# Side-chain swaps in a minibinder against a bacterial hemoglobin

The target was a hemoglobin from Gammaproteobacteria.

Target sequence: MSIKKILQQVFHKKQPERQPEHPTPEQTPYAIIGGEDAVRRLANRFYDVMETAPEARELYAIHPKPLDDIRQKFFEFLSGWLGGPALFEEKYGHPRLRARHLPFTVNQQLRDQWMFCMNQALDEVVEHQLLREGLRQSLGQLASHMINSD

Starting minibinder sequence: MSLWEIFFKADEAMQRIAGTNISEEELLKEFEEYFEENGYYSDEEVREIVRRRIKFLYRAFFV

Backbone model:
Amino acid sequence: MSIKKILQQVFHKKQPERQPEHPTPEQTPYAIIGGEDAVRRLANRFYDVMETAPEARELYAIHPKPLDDIRQKFFEFLSGWLGGPALFEEKYGHPRLRARHLPFTVNQQLRDQWMFCMNQALDEVVEHQLLREGLRQSLGQLASHMINSD
Amino acid sequence: MSLWEIFFKADEAMQRIAGTNISEEELLKEFEEYFEENGYYSDEEVREIVRRRIKFLYRAFFV
């Protein structure tokens, strides 16, 4: 299937009942959720859940400790991913998510625990309901893309 | 369509494109042609935000 056909199918699928006529720069996810402060809260809450929740025990076990550096890196990644400053790329270059995960087994269990942590963080930080659900779907797709084993 | 909705539809499209041999330049060209043909650009700042999003997604998923 051609890329033009894919874009046509995706962008014409199910239109919202109400939408702006044209997009504006103030409508990035980064801006709407509250900018830098919101993204820091999201990254920190994600790892707070990972450290404490039994539902993320296996995911936490594979992370190098202390988590201080990865909290900062995740904040920097999310900033760019949400449409804010490209802080991760400025420091480290390309995100290269698949390549950075090649040395590790990433399976469905770990993906689900990752999304458990992310869902808790989204529920706490993102007040806008439709945007929160869109972020949940997009981050779930990202997490599933990282799976490299059964 | 608001800009955040465009972000998420681009994410969905990228998931369906992932695993192909398309280059970053070709991907950007396809998105820009589609958006131009369908009137999604409201101004130059929006165009640049979308370009950065597509580059970011490519670099995260394909590299």

All structures and binding outcomes described here were computed, and none was measured in an experiment.

## S2P

S2P rendered the binder neither more nor less potent, by prediction, than its parent, the starting design. In the binder's N-terminal loop, serine had rested against target Q27, whereas proline only grazed target P23 and Q27. A distant hydrogen bond from the backbone of binder F61 to target H145 also disappeared, at no evident cost. The swap was not kept.

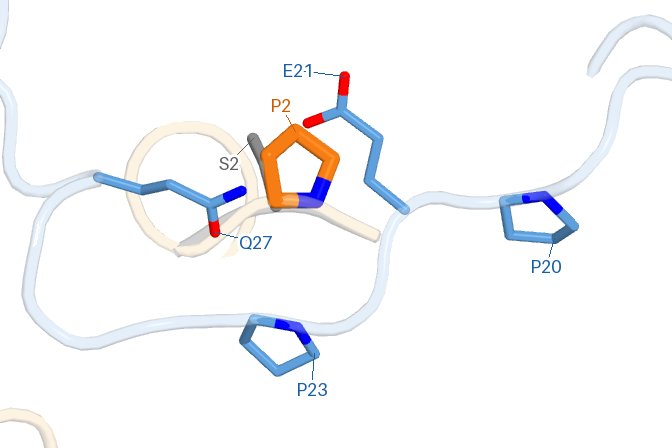
S2P with target P20, E21, P23 and Q27, showing the old side chain in gray, the new one in orange and target residues in blue. In every panel, a dashed line is a polar contact in that particular model; the description keeps to bonds found in a majority of the models.

## R59Y/F61Y

Carrying R59Y/F61Y, the modelled complex appeared more stable than the parent's. Near the end of binder helix 3, Y59 gave up the arginine's salt bridge to target E89, but kept target H94, added P95 and gained a backbone hydrogen bond to L97. Y61 met target L142 and H145 as phenylalanine had, and binder V63 formed a backbone bond with target A99.

An aromatic ring may suit the histidine and proline of this target loop, though neither swap was tested alone. This variant became the parent.

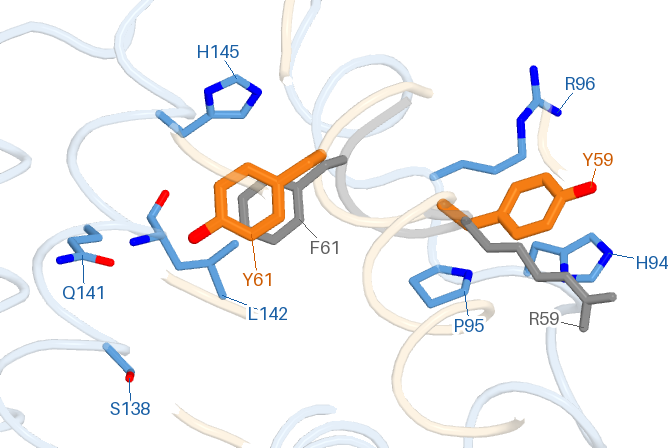
R59Y/F61Y with target H94, P95, R96, L142 and H145.

## W4Y

With W4Y, predicted binding came out about equal to the parent's. Early in binder helix 1, tryptophan had sat among target P29, I32, H128, L130 and L131. Tyrosine lost only L130 and preserved the backbone hydrogen bond to target Q27, so the smaller ring seemed sufficient for this largely hydrophobic patch. The parent kept W4.

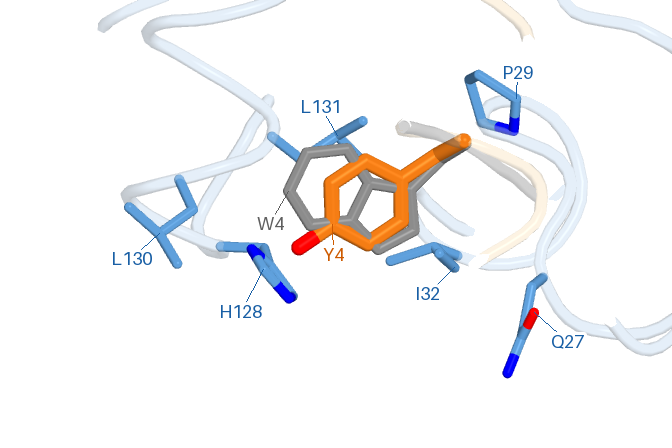
W4Y among target Q27, P29, I32, H128, L130 and L131.

## A10R/Y59L

The predicted affinity of the A10R/Y59L variant came out far behind the parent's. A10, in binder helix 1, had only brushed target F11, while Y59 had lain against target H94 and P95. The variant could not be placed reliably on the target, leaving no new contacts to interpret. A bulky charge at position 10, the missing ring at 59, or both could have been responsible. The pair was dropped.

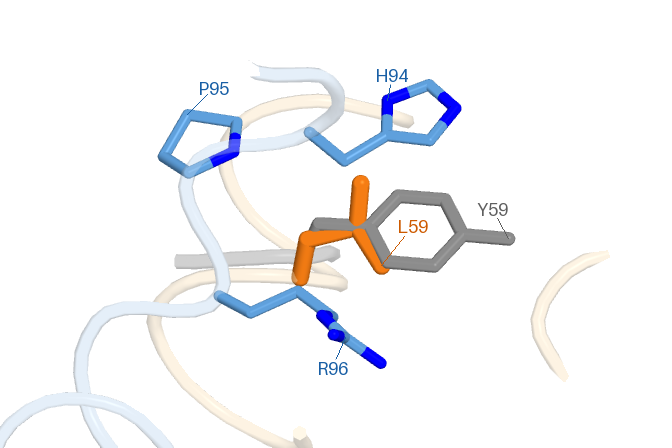
Y59L beside target H94, P95 and R96.

## A10V/Y59W

The computed effect of A10V/Y59W on binding was neutral. Valine, like alanine, hardly reached target F11. Tryptophan covered target H94, P95 and R96 and hydrogen-bonded to H94. The backbone bonds of binder positions 59 and 63 were lost, while binder A60 gained one to target P95. These changes may have offset each other, and the parent was retained.

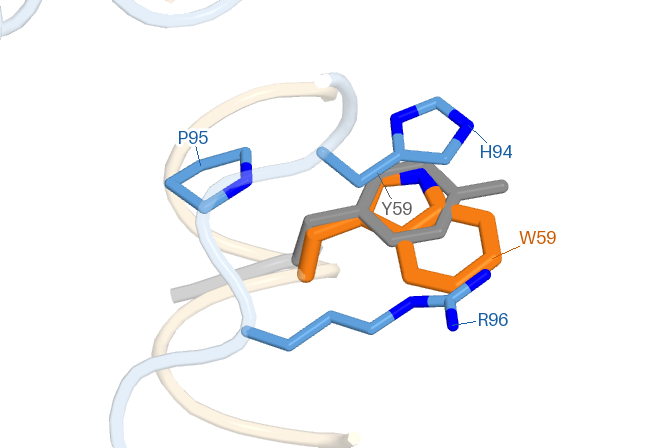
Y59W beside target H94, P95 and R96.

## A60L

A60L rendered the binder more potent at binding the target in the prediction. From binder helix 3, alanine had reached only target L97, whereas leucine also engaged F77, P95 and L142. Filling this hydrophobic pocket probably outweighed the loss of the backbone bonds from binder Y59 to target R96 and L97. As a lone swap, A60L could be credited with the gain, and it joined R59Y/F61Y in the parent.

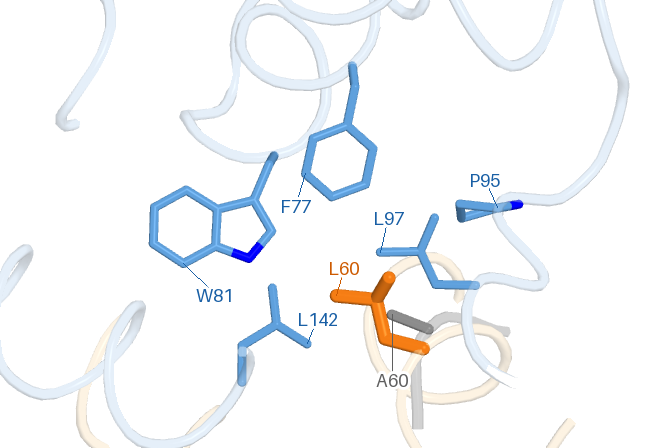
A60L among target F77, W81, P95, L97 and L142.

## W4Y on the parent carrying L60

Carrying W4Y, the predicted complex appeared as stable as the updated parent's. Tyrosine again let go of target L130 while holding P29, I32, H128, L131 and the backbone bond to Q27. The leucine in binder helix 3 had apparently not changed what this helix 1 site would accept. W4 stayed.

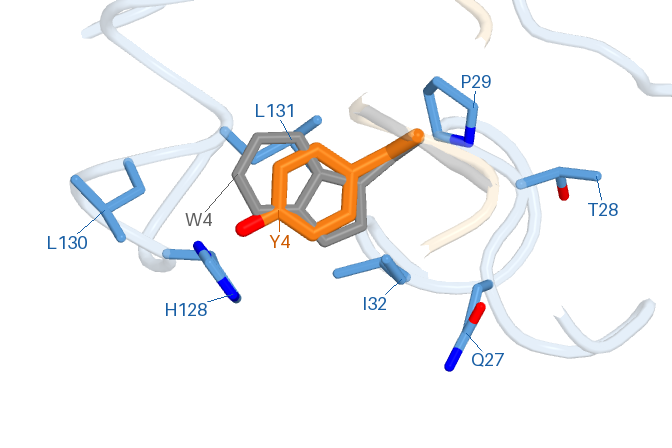
W4Y with target Q27, T28, P29, I32, H128, L130 and L131.

## Y40I

With Y40I, modelled binding was roughly level with the parent's. In the loop between binder helices 2 and 3, tyrosine and isoleucine both merely skimmed target F11 and P23, so there was probably little to lose. New contacts from binder L3 to target P25 and from binder S42 to target P23 brought no evident benefit, and the swap was set aside.

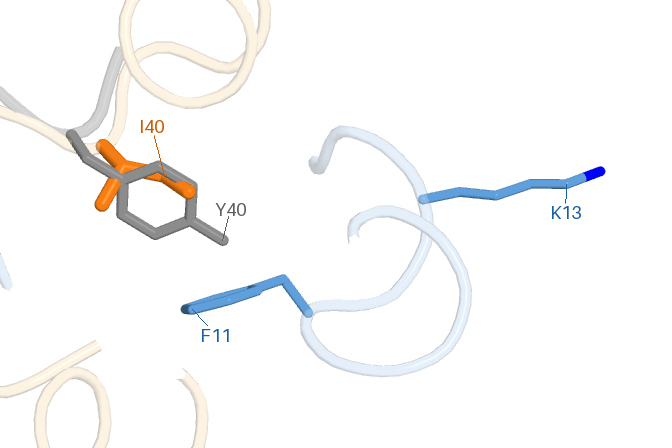
Y40I near target F11 and K13.

## Y34A

The expected affinity of the Y34A variant, set against the parent, came out even. In binder helix 2, tyrosine had spanned L7, Q8 and F11 of the target's N-terminal helix, and alanine retained only L7. Nearby, binder T20 reached target I3, and the salt bridge to target K4 passed from binder E37 to E30. Either these adjustments compensated or the ring contributed less than its contacts suggested. The parent kept Y34.

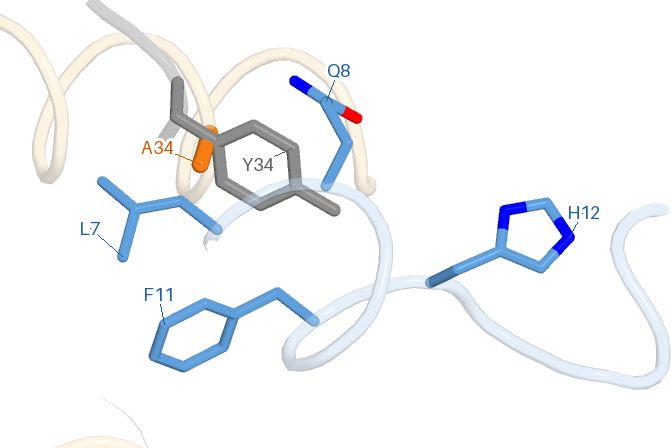
Y34A facing target L7, Q8, F11 and H12.

## D11K/I22V

The predicted effect of D11K/I22V on binding was strongly negative. D11, in binder helix 1, had hydrogen-bonded to target S138. Lysine instead lay against target W81 and S138 and bonded to Q141 and the S138 backbone. Meanwhile, binder Y59 and L60 lost target P95, and binder Y61 lost its backbone bond to target H145.

In the loop after helix 1, V22 touched target I3 just as isoleucine had. That made lysine the likelier cause, perhaps by displacing the end of helix 3. Neither swap was kept.

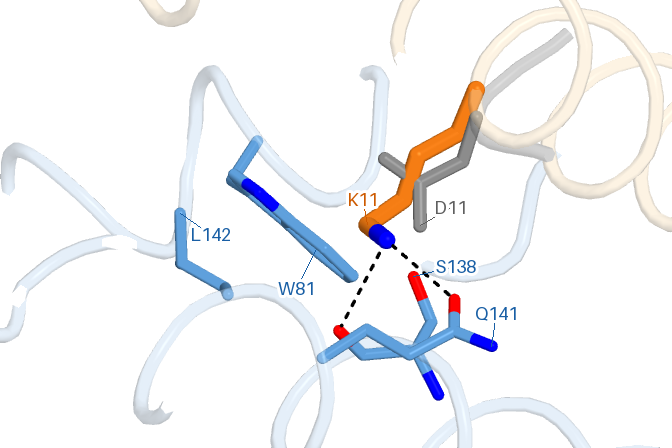
D11K among target W81, S138, Q141 and L142.

## I6V/D11K

I6V/D11K was predicted to render the binder far less potent. In the parent's helix 1, binder I6 had leaned on target P23 and binder D11 had bonded to target S138. No trustworthy arrangement emerged for the variant, so its contacts could not explain the loss, although D11K was again involved. The parent was unchanged.

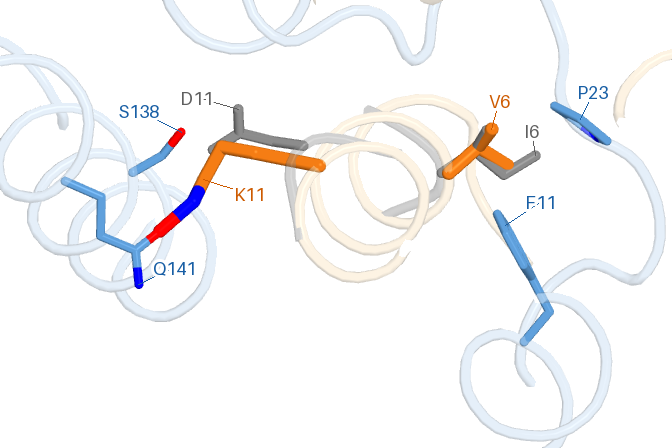
I6V/D11K with target F11, P23, S138 and Q141.

## D11K/Y34L

Carrying D11K/Y34L, the computed complex appeared far less stable than the parent's. Leucine preserved the tyrosine's contacts with target L7, Q8 and F11. Lysine touched target S138 without the aspartate's hydrogen bond, and binder positions 59 to 61 again lost their P95 contacts and H145 bond with the target.

D11K was never tested alone, but it accompanied a large loss with each different partner, and position 34 had tolerated even alanine. A long, positive side chain therefore seemed poorly suited to position 11. The variant was discarded.

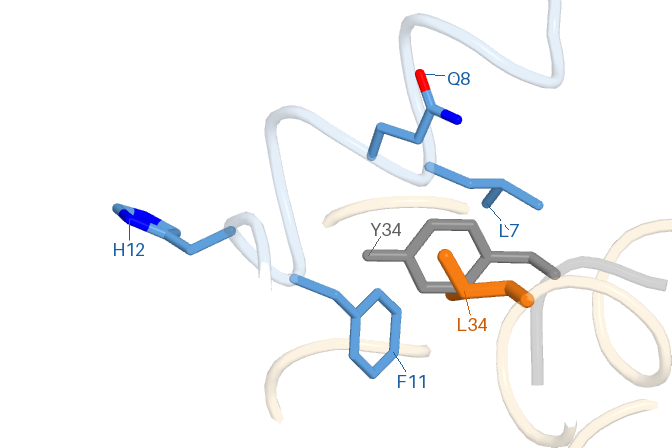
Y34L facing target L7, Q8, F11 and H12.

## V46G

With V46G, predicted binding came out much weaker than for the parent. Valine in binder helix 3 had supported target loop residues P23, T24 and P25, while glycine scarcely reached P23. Binder L3 also lost its hydrogen bond to target Q27, and binder I6 parted from target P23. The swap probably removed a nonpolar ledge for this loop, and glycine may have loosened the helix too. V46 was retained.

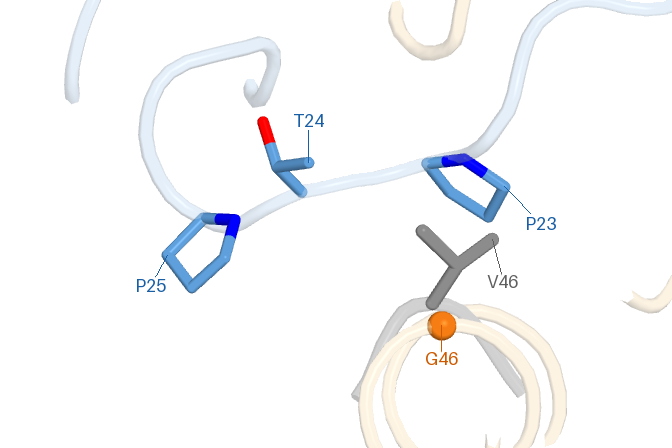
V46G beside target P23, T24 and P25.

## R52E

The modelled affinity of the R52E variant fell behind the parent's. Arginine in binder helix 3 had donated a hydrogen bond to the backbone of target G84. Glutamate, which cannot donate such a bond, found no lasting contact, and binder Y59 and L60 slipped off target P95. The arginine may have helped to seat this helix, and it stayed in the parent.

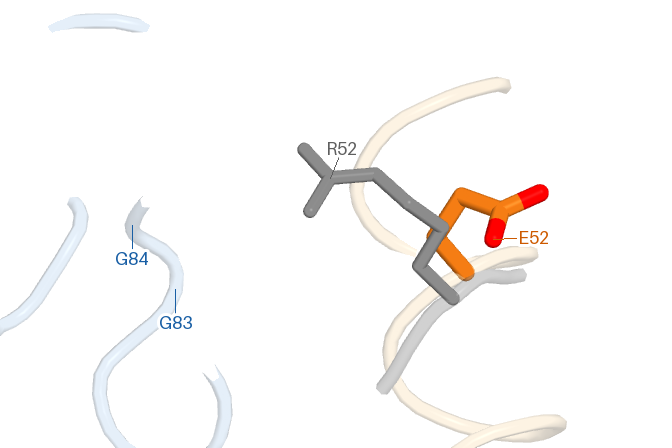
R52E near target G83 and G84.

## A13I/E37Q

The effect of A13I/E37Q on predicted binding was neutral. In binder helix 1, alanine had met only target V10, and isoleucine extended to target I6, L7 and F11 as well. In helix 2, Q37 gave up the salt bridge to target K4, which binder E30 took over, while binder I17 lost target I6. The swaps may have cancelled, or each may have mattered little. Neither was carried forward.

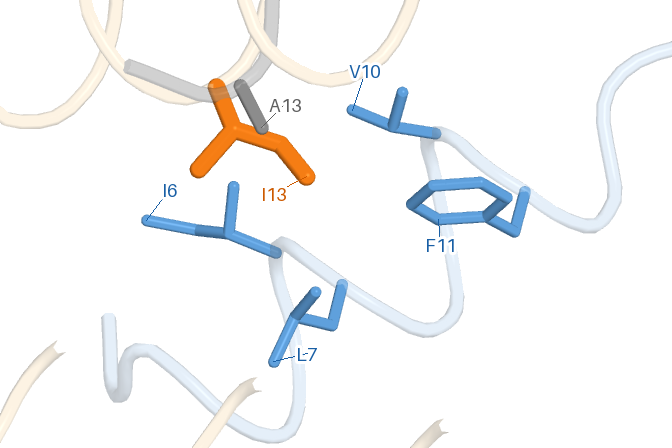
A13I among target I6, L7, V10 and F11.

## R16D

R16D left the binder's expected potency about where it was. Aspartate in binder helix 1 kept the contact with target I6 but lacked the arginine's hydrogen bond to target Q9. Elsewhere, binder D11 and Y61 gained hydrogen bonds to target Q141. Tolerance of a reversed charge suggested that position 16 did not depend on being positive. The parent kept R16.

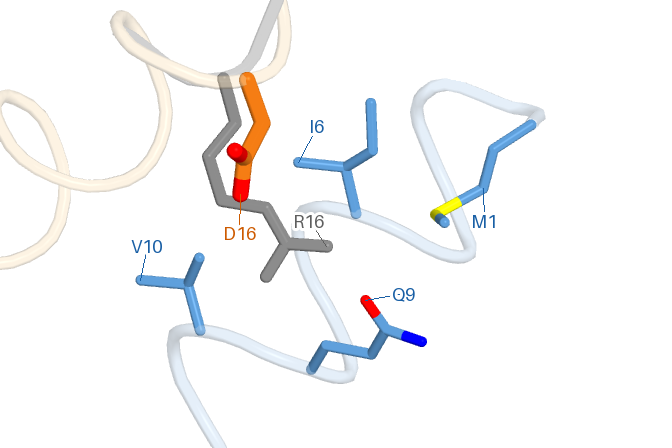
R16D near target M1, I6, Q9 and V10.

## L3S

Carrying L3S, the modelled complex appeared much less stable than the parent's. At the start of binder helix 1, leucine had nestled against target P23 and Q27. Serine hydrogen-bonded to the backbone of target E26 and Q27, but the backbone bonds from binder M1 to target E21 and from binder W4 to target Q27 disappeared, as did the contact of binder I6 with target P23. Polar bonds apparently could not replace the nonpolar bulk that positioned this loop. The swap was rejected.

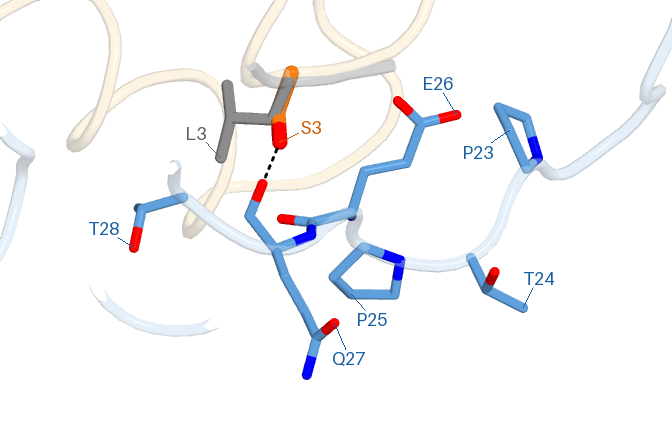
L3S alongside target P23, T24, P25, E26, Q27 and T28.

## L60D

With L60D, computed binding came out weaker than for the parent. Aspartate hydrogen-bonded to target W81 and still touched L142, but lost the leucine's contacts with F77, P95 and L97. Binder F56 also lost target F77 and P95. A charge in this hydrophobic pocket was probably costly, consistent with the earlier gain from alanine to leucine. L60 remained.

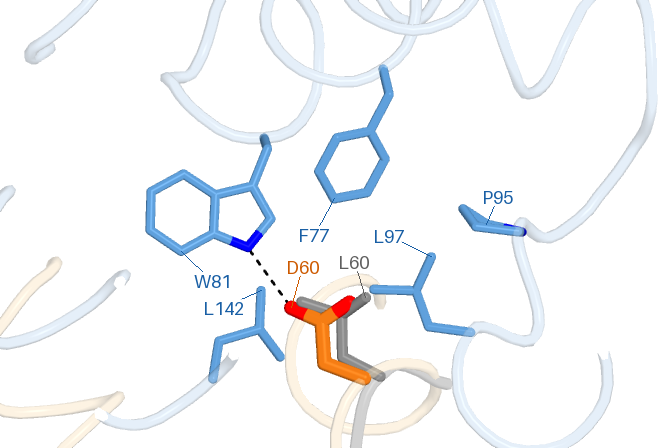
L60D among target F77, W81, P95, L97 and L142.

## V46N

The predicted affinity of the V46N variant came out behind the parent's. Asparagine gave up the valine's hold on target P23, T24 and P25 and only glanced off E26. Binder M1, L3 and W4 lost their backbone bonds to the same target loop. Since both glycine and asparagine fell short, position 46 seemed to need nonpolar surface as well as size. The swap was not adopted.

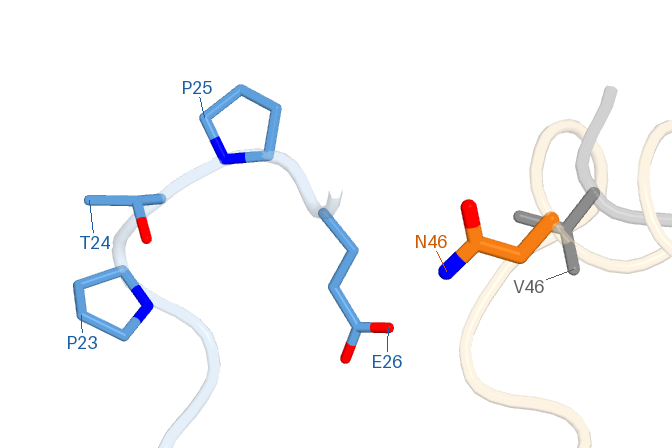
V46N beside target P23, T24, P25 and E26.

## The final design: R59Y/A60L/F61Y

The best design carried R59Y/A60L/F61Y. It was predicted to bind far better than the starting design, and its interface was modelled with confidence.

Final sequence: MSLWEIFFKADEAMQRIAGTNISEEELLKEFEEYFEENGYYSDEEVREIVRRRIKFLYYLYFV

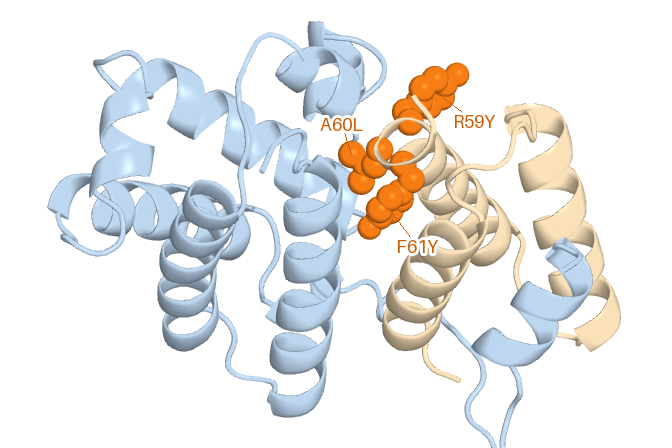
The whole final complex, with the target in pale blue, the binder in pale orange and the side chains of R59Y/A60L/F61Y as orange spheres.

## What the target wanted from a binder

The predictions favored hydrophobic and aromatic side chains at the end of binder helix 3. The clearest case was leucine at 60, filling the pocket of target F77, P95, L97 and L142. Tyrosines at 59 and 61 helped as a pair, and arginine was preferred to glutamate at 52, where it reached the backbone of target G84.

Along the target loop from P23 to Q27, the predictions favored nonpolar binder L3 and V46, with either tryptophan or tyrosine at binder position 4. Opposite target S138, they favored keeping binder D11, although that evidence came only from paired swaps. Binder positions 13, 16, 34, 37 and 40, near the target's N-terminal helix, accepted the swaps A13I/E37Q, R16D, Y34A and Y40I without predicted gain or loss.

The changes to avoid, by prediction, were serine at binder position 3, glycine or asparagine at 46, an acidic residue at 52 or 60, lysine at 11 and the A10R/Y59L combination. At positions 3 and 60, new hydrogen bonds did not make up for lost hydrophobic contact.